The target is a cupin domain-containing protein from Bacillota.

Target sequence: MILVHEQNIEAQGTDYELKSLLNGDGVQFGIVRIPVGARIPLHDAGTHEQNEYSYIIKGFLMMQSGETEYRVKAGDATLIPAGESHWCYNDGDEEAFVVWSLVRGFA

Starting binder sequence: SEEEKEENRKRLKKMKEGILKIAKENPEHAGRAEIIARWVERQAKKVESYEDLEEFKKKFEKAMESIAKKYGEPAKELIKMVKKLKEEYLGQ

Here is the predicted structure of the unmutated complex.
């Protein structure tokens, strides 16, 4: 078993705290803490070749994926398909906390 | 109404501009102040009635408390300044 204590991992990001905790065999698994008002990415939209599975532990996020906007909150799960353009920002009143996984599909 | 919507958006725009002024005058707070200003701008788009403005005030208080808890004393100083602007432009 591989065990990672998240407090031992240095966060990445300027306006949010991103931590990749586990990585291997086409899967990345991590967390992100998104302060009130912060946006990911800061400008425009992001894309990646992996499918992104997420679960919202705490808070509220406004998201766009493809051409659709979504309001997501604690208890919600999301799947952003590979290659789909997306962004989010914390439009709530508390820090958002998200578990995410980037999963490379078999094509 | 359109009159309420326009008045509320003017007041919230002034609040946002005041926060950006704090950012310019206080470099140690600039990053956080800019984030709060963008958040205020996004919230302002949702405010139409005076009832919506009261809801914004409640949400604002929660948001400022959350930031203060997360970032400690430097953030508390900034939040005092931003709260003063909210009282000035929106009332208590």
């Amino acid at each position: 078993m591989i065990l990672v204590h998240e407090q031992n991992i240095e966060a990445q990001g300027t306006d949010y705290e991103l931590k990749s905790l586990l990585n291997g065999d086409g899967v990345q698994f991590g967390i992100v803490r998104i302060p009130v008002g912060a946006r990911i990415p800061l400008h425009d939209a992001g894309t990646h070749e992996q499918n992104e599975y997420s679960y919202i532990i705490k808070g509220f996020l406004m998201m766009q994926s493809g051409e659709t906007e979504y309001r997501v909150k604690a208890g919600d799960a999301t799947l952003i398909p590979a290659g789909e353009s997306h962004w989010c920002y914390n439009d709530g009143d508390e820090e958002a906390f998200v578990v995410w996984s980037l999963v490379r599909g078999f094509a | 109404s359109e009159e309420e919507k326009e008045e509320n958006r003017k007041r919230l725009k002034k609040m946002k501009e005041g926060i950006l002024k704090i950012a310019k005058e206080n470099p140690e707070h600039a990053g956080r102040a800019e984030i709060i200003a963008r958040w205020v701008e996004r919230q302002a788009k949702k405010v139409e009635s005076y009832e919506d403005l009261e809801e914004f005030k409640k949400k604002f208080e929660k948001a400022m408390e959350s930031i203060a808890k997360k970032y400690g004393e430097p953030a508390k100083e900034l939040i005092k300044m931003v709260k003063k602007l909210k009282e000035e432009y929106l009332g208590q």

All structures and binding outcomes here are computed predictions, and none has been tested by experiment.

Trial 1 makes K62A+Y71T in the starting binder, our first parent, and the pair pushes predicted binding downward. Both positions lie in binder helix 4, where K62 rests against target D93 and Y71 against target P35. The shorter side chains probably give up these contacts, but the variant cannot be placed reliably on the target, and neither substitution can be blamed alone. The parent stays.

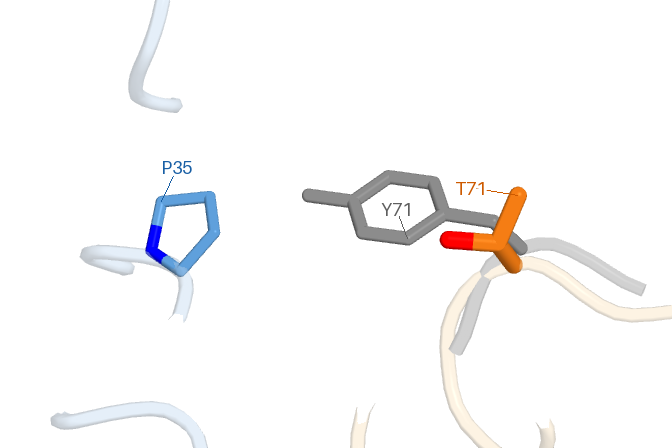
Y71T near target P35, with the variant laid onto the parent's pose, the old side chain gray, the new one orange and the target blue. In every panel, a dashed line is a polar contact in that particular model; only those that persist from model to model count as bonds in the text.

In trial 2, R42M+K70Y is predicted to be beneficial for binding. In binder helix 2, M42 keeps the arginine's packing against target Y89 but loses its hydrogen bond to the backbone of target G37. In helix 4, Y70 trades the lysine's salt bridges with target E17 and E95 for a hydrogen bond to the E17 backbone and contact with target P35. Elsewhere, binder W39 leaves target G37, and binder Q43 and K59 lose some hydrogen bonding to target D91. Better nonpolar packing may outweigh these losses, though the credit belongs to the pair. Both substitutions carry forward.

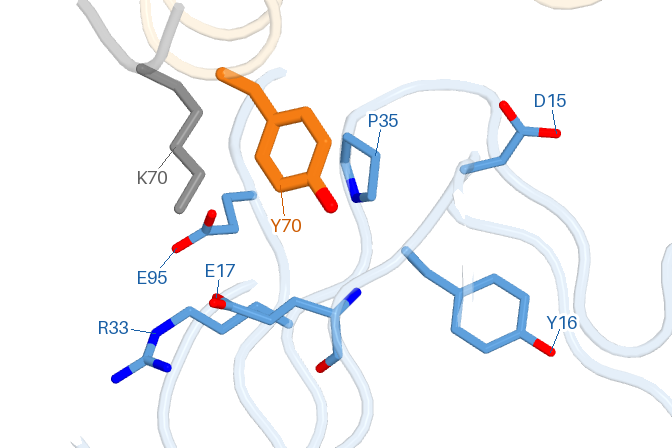
K70Y among target D15, Y16, E17, R33, P35 and E95.

Trial 3 is K62L, and its modelled effect on binding is unfavorable. In this parent, binder K62 both lies against target D93 and forms a salt bridge with it. Leucine preserves the packing but offers no charge to this acidic loop residue, which likely explains the loss. A new hydrogen bond from binder Y71 to the backbone of target D15 does not compensate, and K62 stays.

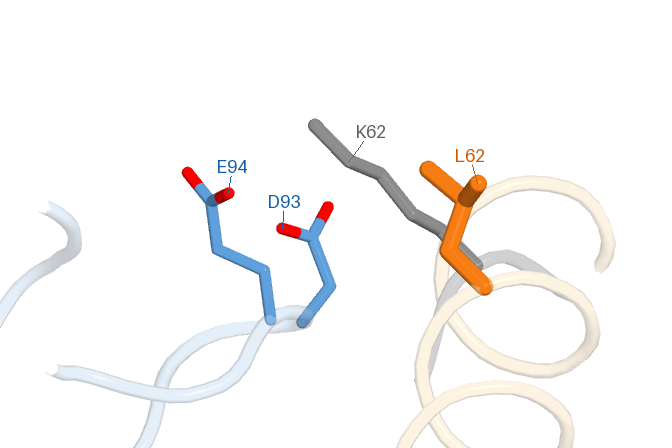
K62L beside target D93 and E94.

Trial 4 makes R38K, and judged against the parent, the variant's predicted hold on the target is firmer. In binder helix 2, R38 leans on target Y89, whereas lysine only grazes it. Meanwhile, binder M42 gains contact with target M62. The smaller charged group may leave the neighboring methionine room to settle against the target's strands. This variant becomes the parent.

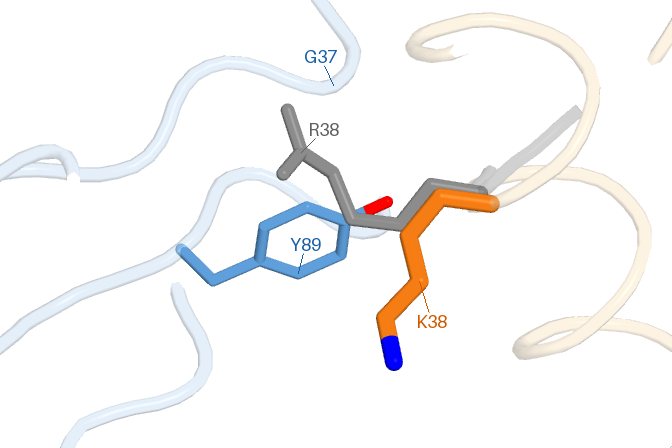
R38K beside target G37 and Y89.

After K62Y in trial 5, the binder is expected to show a large loss in affinity relative to the parent. Like leucine, tyrosine cannot replace the salt bridge to target D93, and its rigid ring may also fit poorly against that loop. No dependable bound structure emerges to check this, and the substitution is dropped.

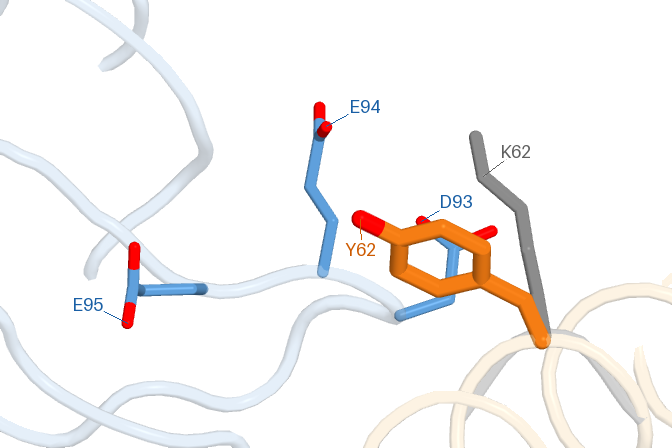
K62Y overlaid on the parent's pose, with target D93, E94 and E95.

In the prediction for trial 6, S66R appears to compromise binding severely. Binder S66, in helix 4, hydrogen bonds to the backbone of target E95. A serine can do that only at close range, so arginine may simply be too long for the gap. The variant's own contacts are uncertain, and the parent keeps S66.

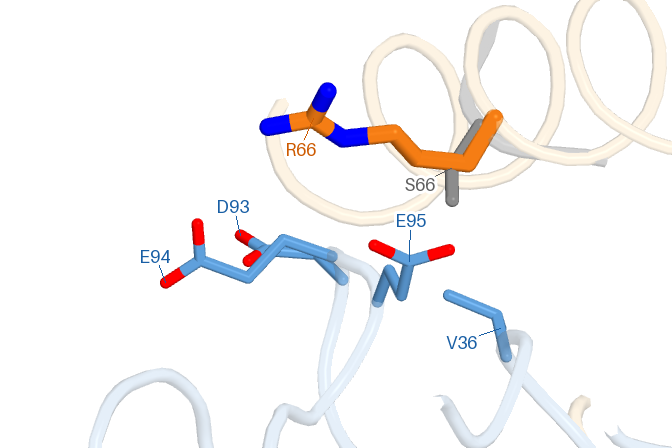
S66R overlaid on the parent's pose, with target V36, D93, E94 and E95.

Trial 7, W39S, pushes predicted binding sharply downward. From binder helix 2, W39 lies against target V36 and D91 and hydrogen bonds to the backbone of target G92, so it spans neighboring loops. Serine has neither the surface nor the reach of an indole ring, which plausibly explains why the variant finds no convincing placement. W39 stays.

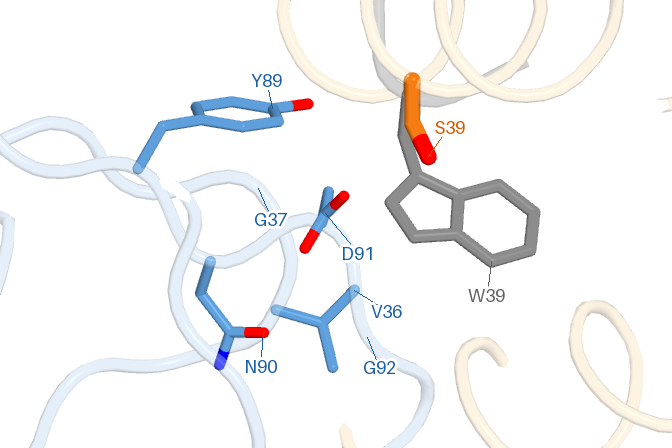
W39S superimposed on the parent's pose, with target V36, G37 and Y89 through G92.

Applied to the parent in trial 8, I35L+S66N is predicted to be highly detrimental to binding. Binder I35, in helix 2, sits against target G37, and leucine shifts its branch point. Asparagine enlarges the binder side chain that meets the backbone of target E95. Crowding at position 66 would agree with S66R, but the substitutions come together and the complex is too uncertain to separate their effects. Neither is kept.

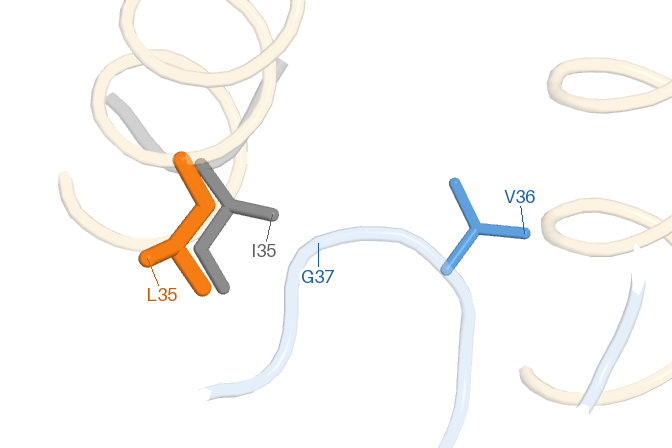
I35L superimposed on the parent's pose, with target V36 and G37.

Trial 9 is A63E, and its computed effect on binding is strongly unfavorable. The methyl group of binder A63, in helix 4, tucks against target V36 and D93. Glutamate would bring bulk into that space and a negative charge next to an aspartate. Either could be responsible, and there is no trustworthy bound model to decide between them. A63 stays.

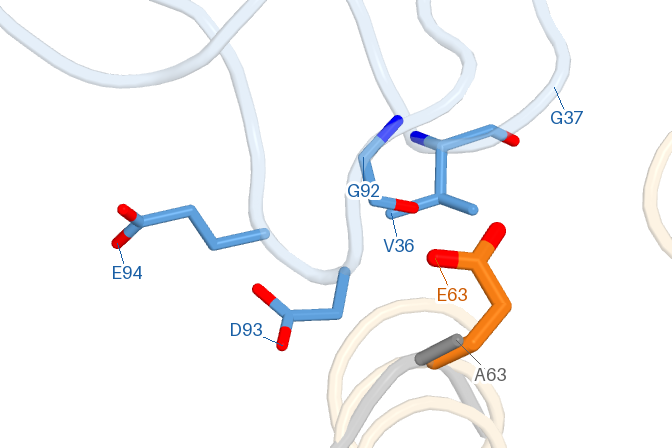
A63E laid onto the parent's pose, with target V36, G37, G92, D93 and E94.

In trial 10, the I35M variant's modelled hold on the target is firmer than the parent's. The old and new residues both contact target G37, so the visible gains lie elsewhere: binder R32 forms a salt bridge with target D15, and binder Y71 hydrogen bonds to the backbone of that aspartate. Glycine leaves the target's main chain exposed, and a flexible, unbranched methionine may lie over it in a way that lets these other residues engage. I35M carries forward.

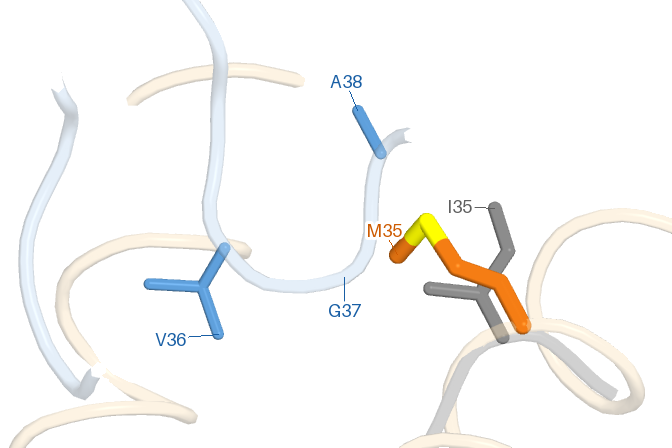
I35M beside target V36, G37 and A38.

Trial 11 repeats S66R on the new parent, and the binder is expected to suffer a large loss in affinity. The parent's serine still bonds to the backbone of target E95, and the arginine variant again lacks a reliable bound arrangement. The same result in both backgrounds supports the inference that space here is tight. The parent is unchanged.

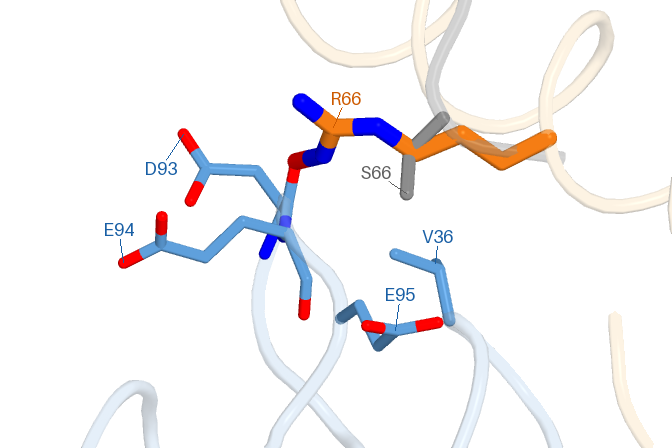
S66R with target V36, D93, E94 and E95.

By the calculation for trial 12, Y70R appears to boost binding. Binder Y70 lies against target Y16, E17 and P35 and hydrogen bonds to the E17 backbone. Arginine keeps the P35 contact and restores the salt bridges to target E17 and E95 that the starting lysine makes. Combining packing with charge pairing seems to outweigh the nearness of positively charged target R33. Binder W39 also gains a backbone hydrogen bond with target Y89. This variant becomes the parent.

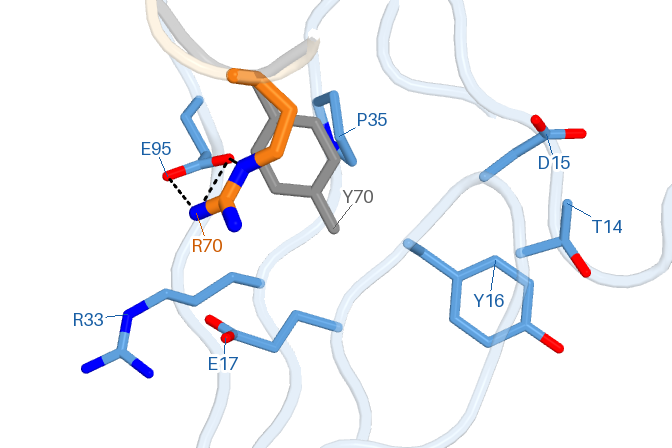
Y70R among target T14 through E17, R33, P35 and E95.

Trial 13, the reversion K38R, pushes predicted binding downward. Binder K38 only brushes target Y89, and arginine adds merely a light touch on target G37. These contacts do not explain the difference, but the preference for lysine agrees with trial 4, and K38 stays.

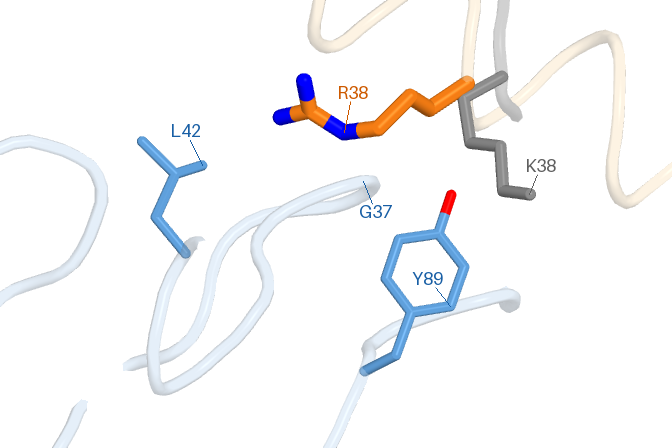
K38R near target G37, L42 and Y89.

In trial 14, R70G is predicted to be very detrimental to binding. Glycine removes the side chain that pairs with target E17 and E95 and covers target P35, and it also tends to destabilize helices. Any relief from repulsion by target R33 is apparently too small to offset this. The variant has no well-defined position on the target, and R70 is retained.

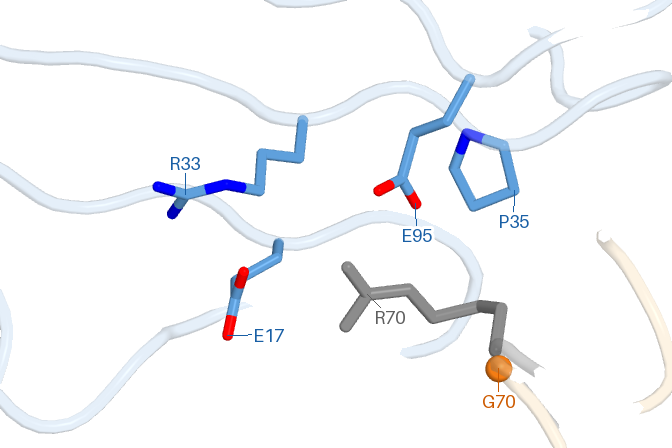
R70G laid onto the parent's pose, with target E17, R33, P35 and E95.

Trial 15 is K46A, with an unfavorable effect on modelled binding. From a binder loop, K46 forms a salt bridge with target D91 and a hydrogen bond to its backbone, despite lying near the like charge of target R71. Alanine makes no lasting contact. Binder K59 now engages target D91, G92 and D93, while binder M42 loses target M62. The lysine's grip on D91 seems worth more than this rearrangement returns, and K46 stays.

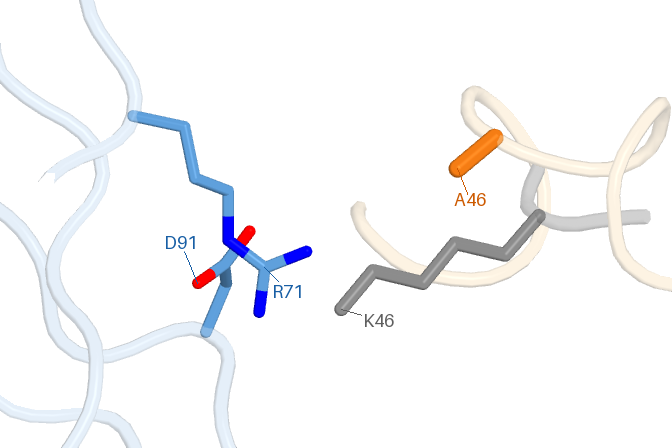
K46A near target R71 and D91.

Trial 16 makes W39M, and the predicted hold on the target is far looser than the parent's. Here binder W39 contacts target V36 and D91 and has hydrogen bonds with target Y89 and G92. Methionine is hydrophobic but lacks the broad ring and its NH donor, and the variant cannot be positioned with confidence. Together with W39S, this suggests that the site needs more than a nonpolar side chain. W39 is kept.

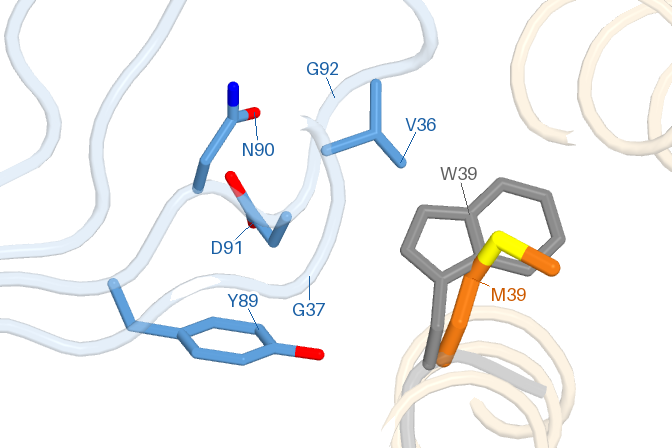
W39M overlaid on the parent's pose, with target V36, G37 and Y89 through G92.

After K38R+Q43K in trial 17, the binder is expected to show a large loss in affinity. Binder R38 only skims target G37, L42 and Y89. Further along helix 2, K43 keeps the glutamine's hydrogen bond to the backbone of target D91, but binder K46 loses both its hydrogen bond and its salt bridge to that residue. The added positive charge may push K46 away. K38R alone costs less in trial 13, which implicates Q43K or the combination. Neither is kept.

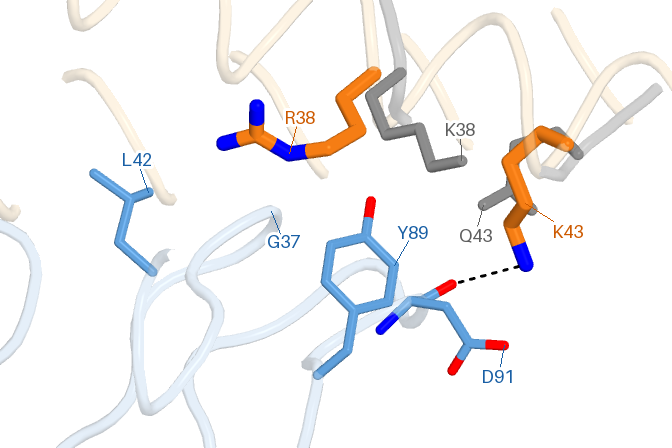
Q43K and K38R with target G37, L42, Y89 and D91.

The best design overall is the variant from trial 12. It differs from the start by I35M+R38K+R42M+K70R, is predicted to bind far better, and has a confidently modelled interface.

Final binder sequence: SEEEKEENRKRLKKMKEGILKIAKENPEHAGRAEMIAKWVEMQAKKVESYEDLEEFKKKFEKAMESIAKRYGEPAKELIKMVKKLKEEYLGQ

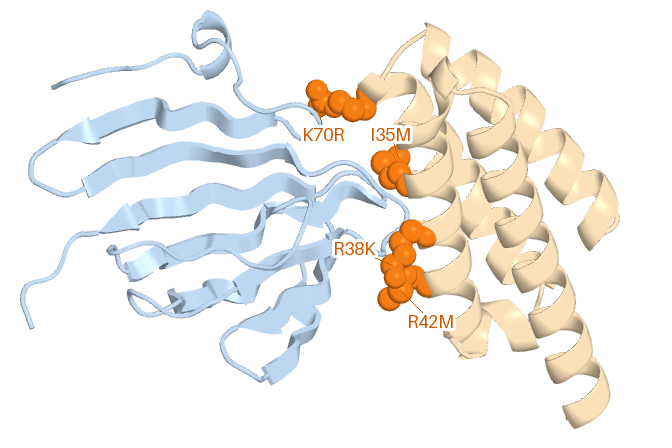
The whole final complex, with the target pale blue, the binder pale orange and the side chains that differ from the start as orange spheres.

The predictions favor a binder that lays helices 2 and 4 against the target's P35 to G37 and Y89 to E95 stretches and meets the acidic residues there with positive charge. Binder position 39 calls for tryptophan, which supplies both a broad surface and hydrogen bonding. Arginine is preferred at binder position 70, facing target E17, E95 and P35, and lysine at 46 and 62, facing target D91 and D93 respectively. Binder R32 and Y71 support these by engaging target D15.

Flexible methionine is favored at binder position 35, over target G37. It also appears suited to position 42, against target M62 and Y89, although that substitution is never tested alone. Beside them, the models prefer lysine to arginine at binder position 38, and they favor keeping Q43 and the small A63 and S66.

What the predictions disfavor in the binder is a larger residue at 66, glutamate at 63, a smaller residue at 39, loss of the positive charge at 46, 62 or 70, and probably an extra one at 43. Positive charge seems to help where it reaches an acidic partner without disturbing a neighbor that already does.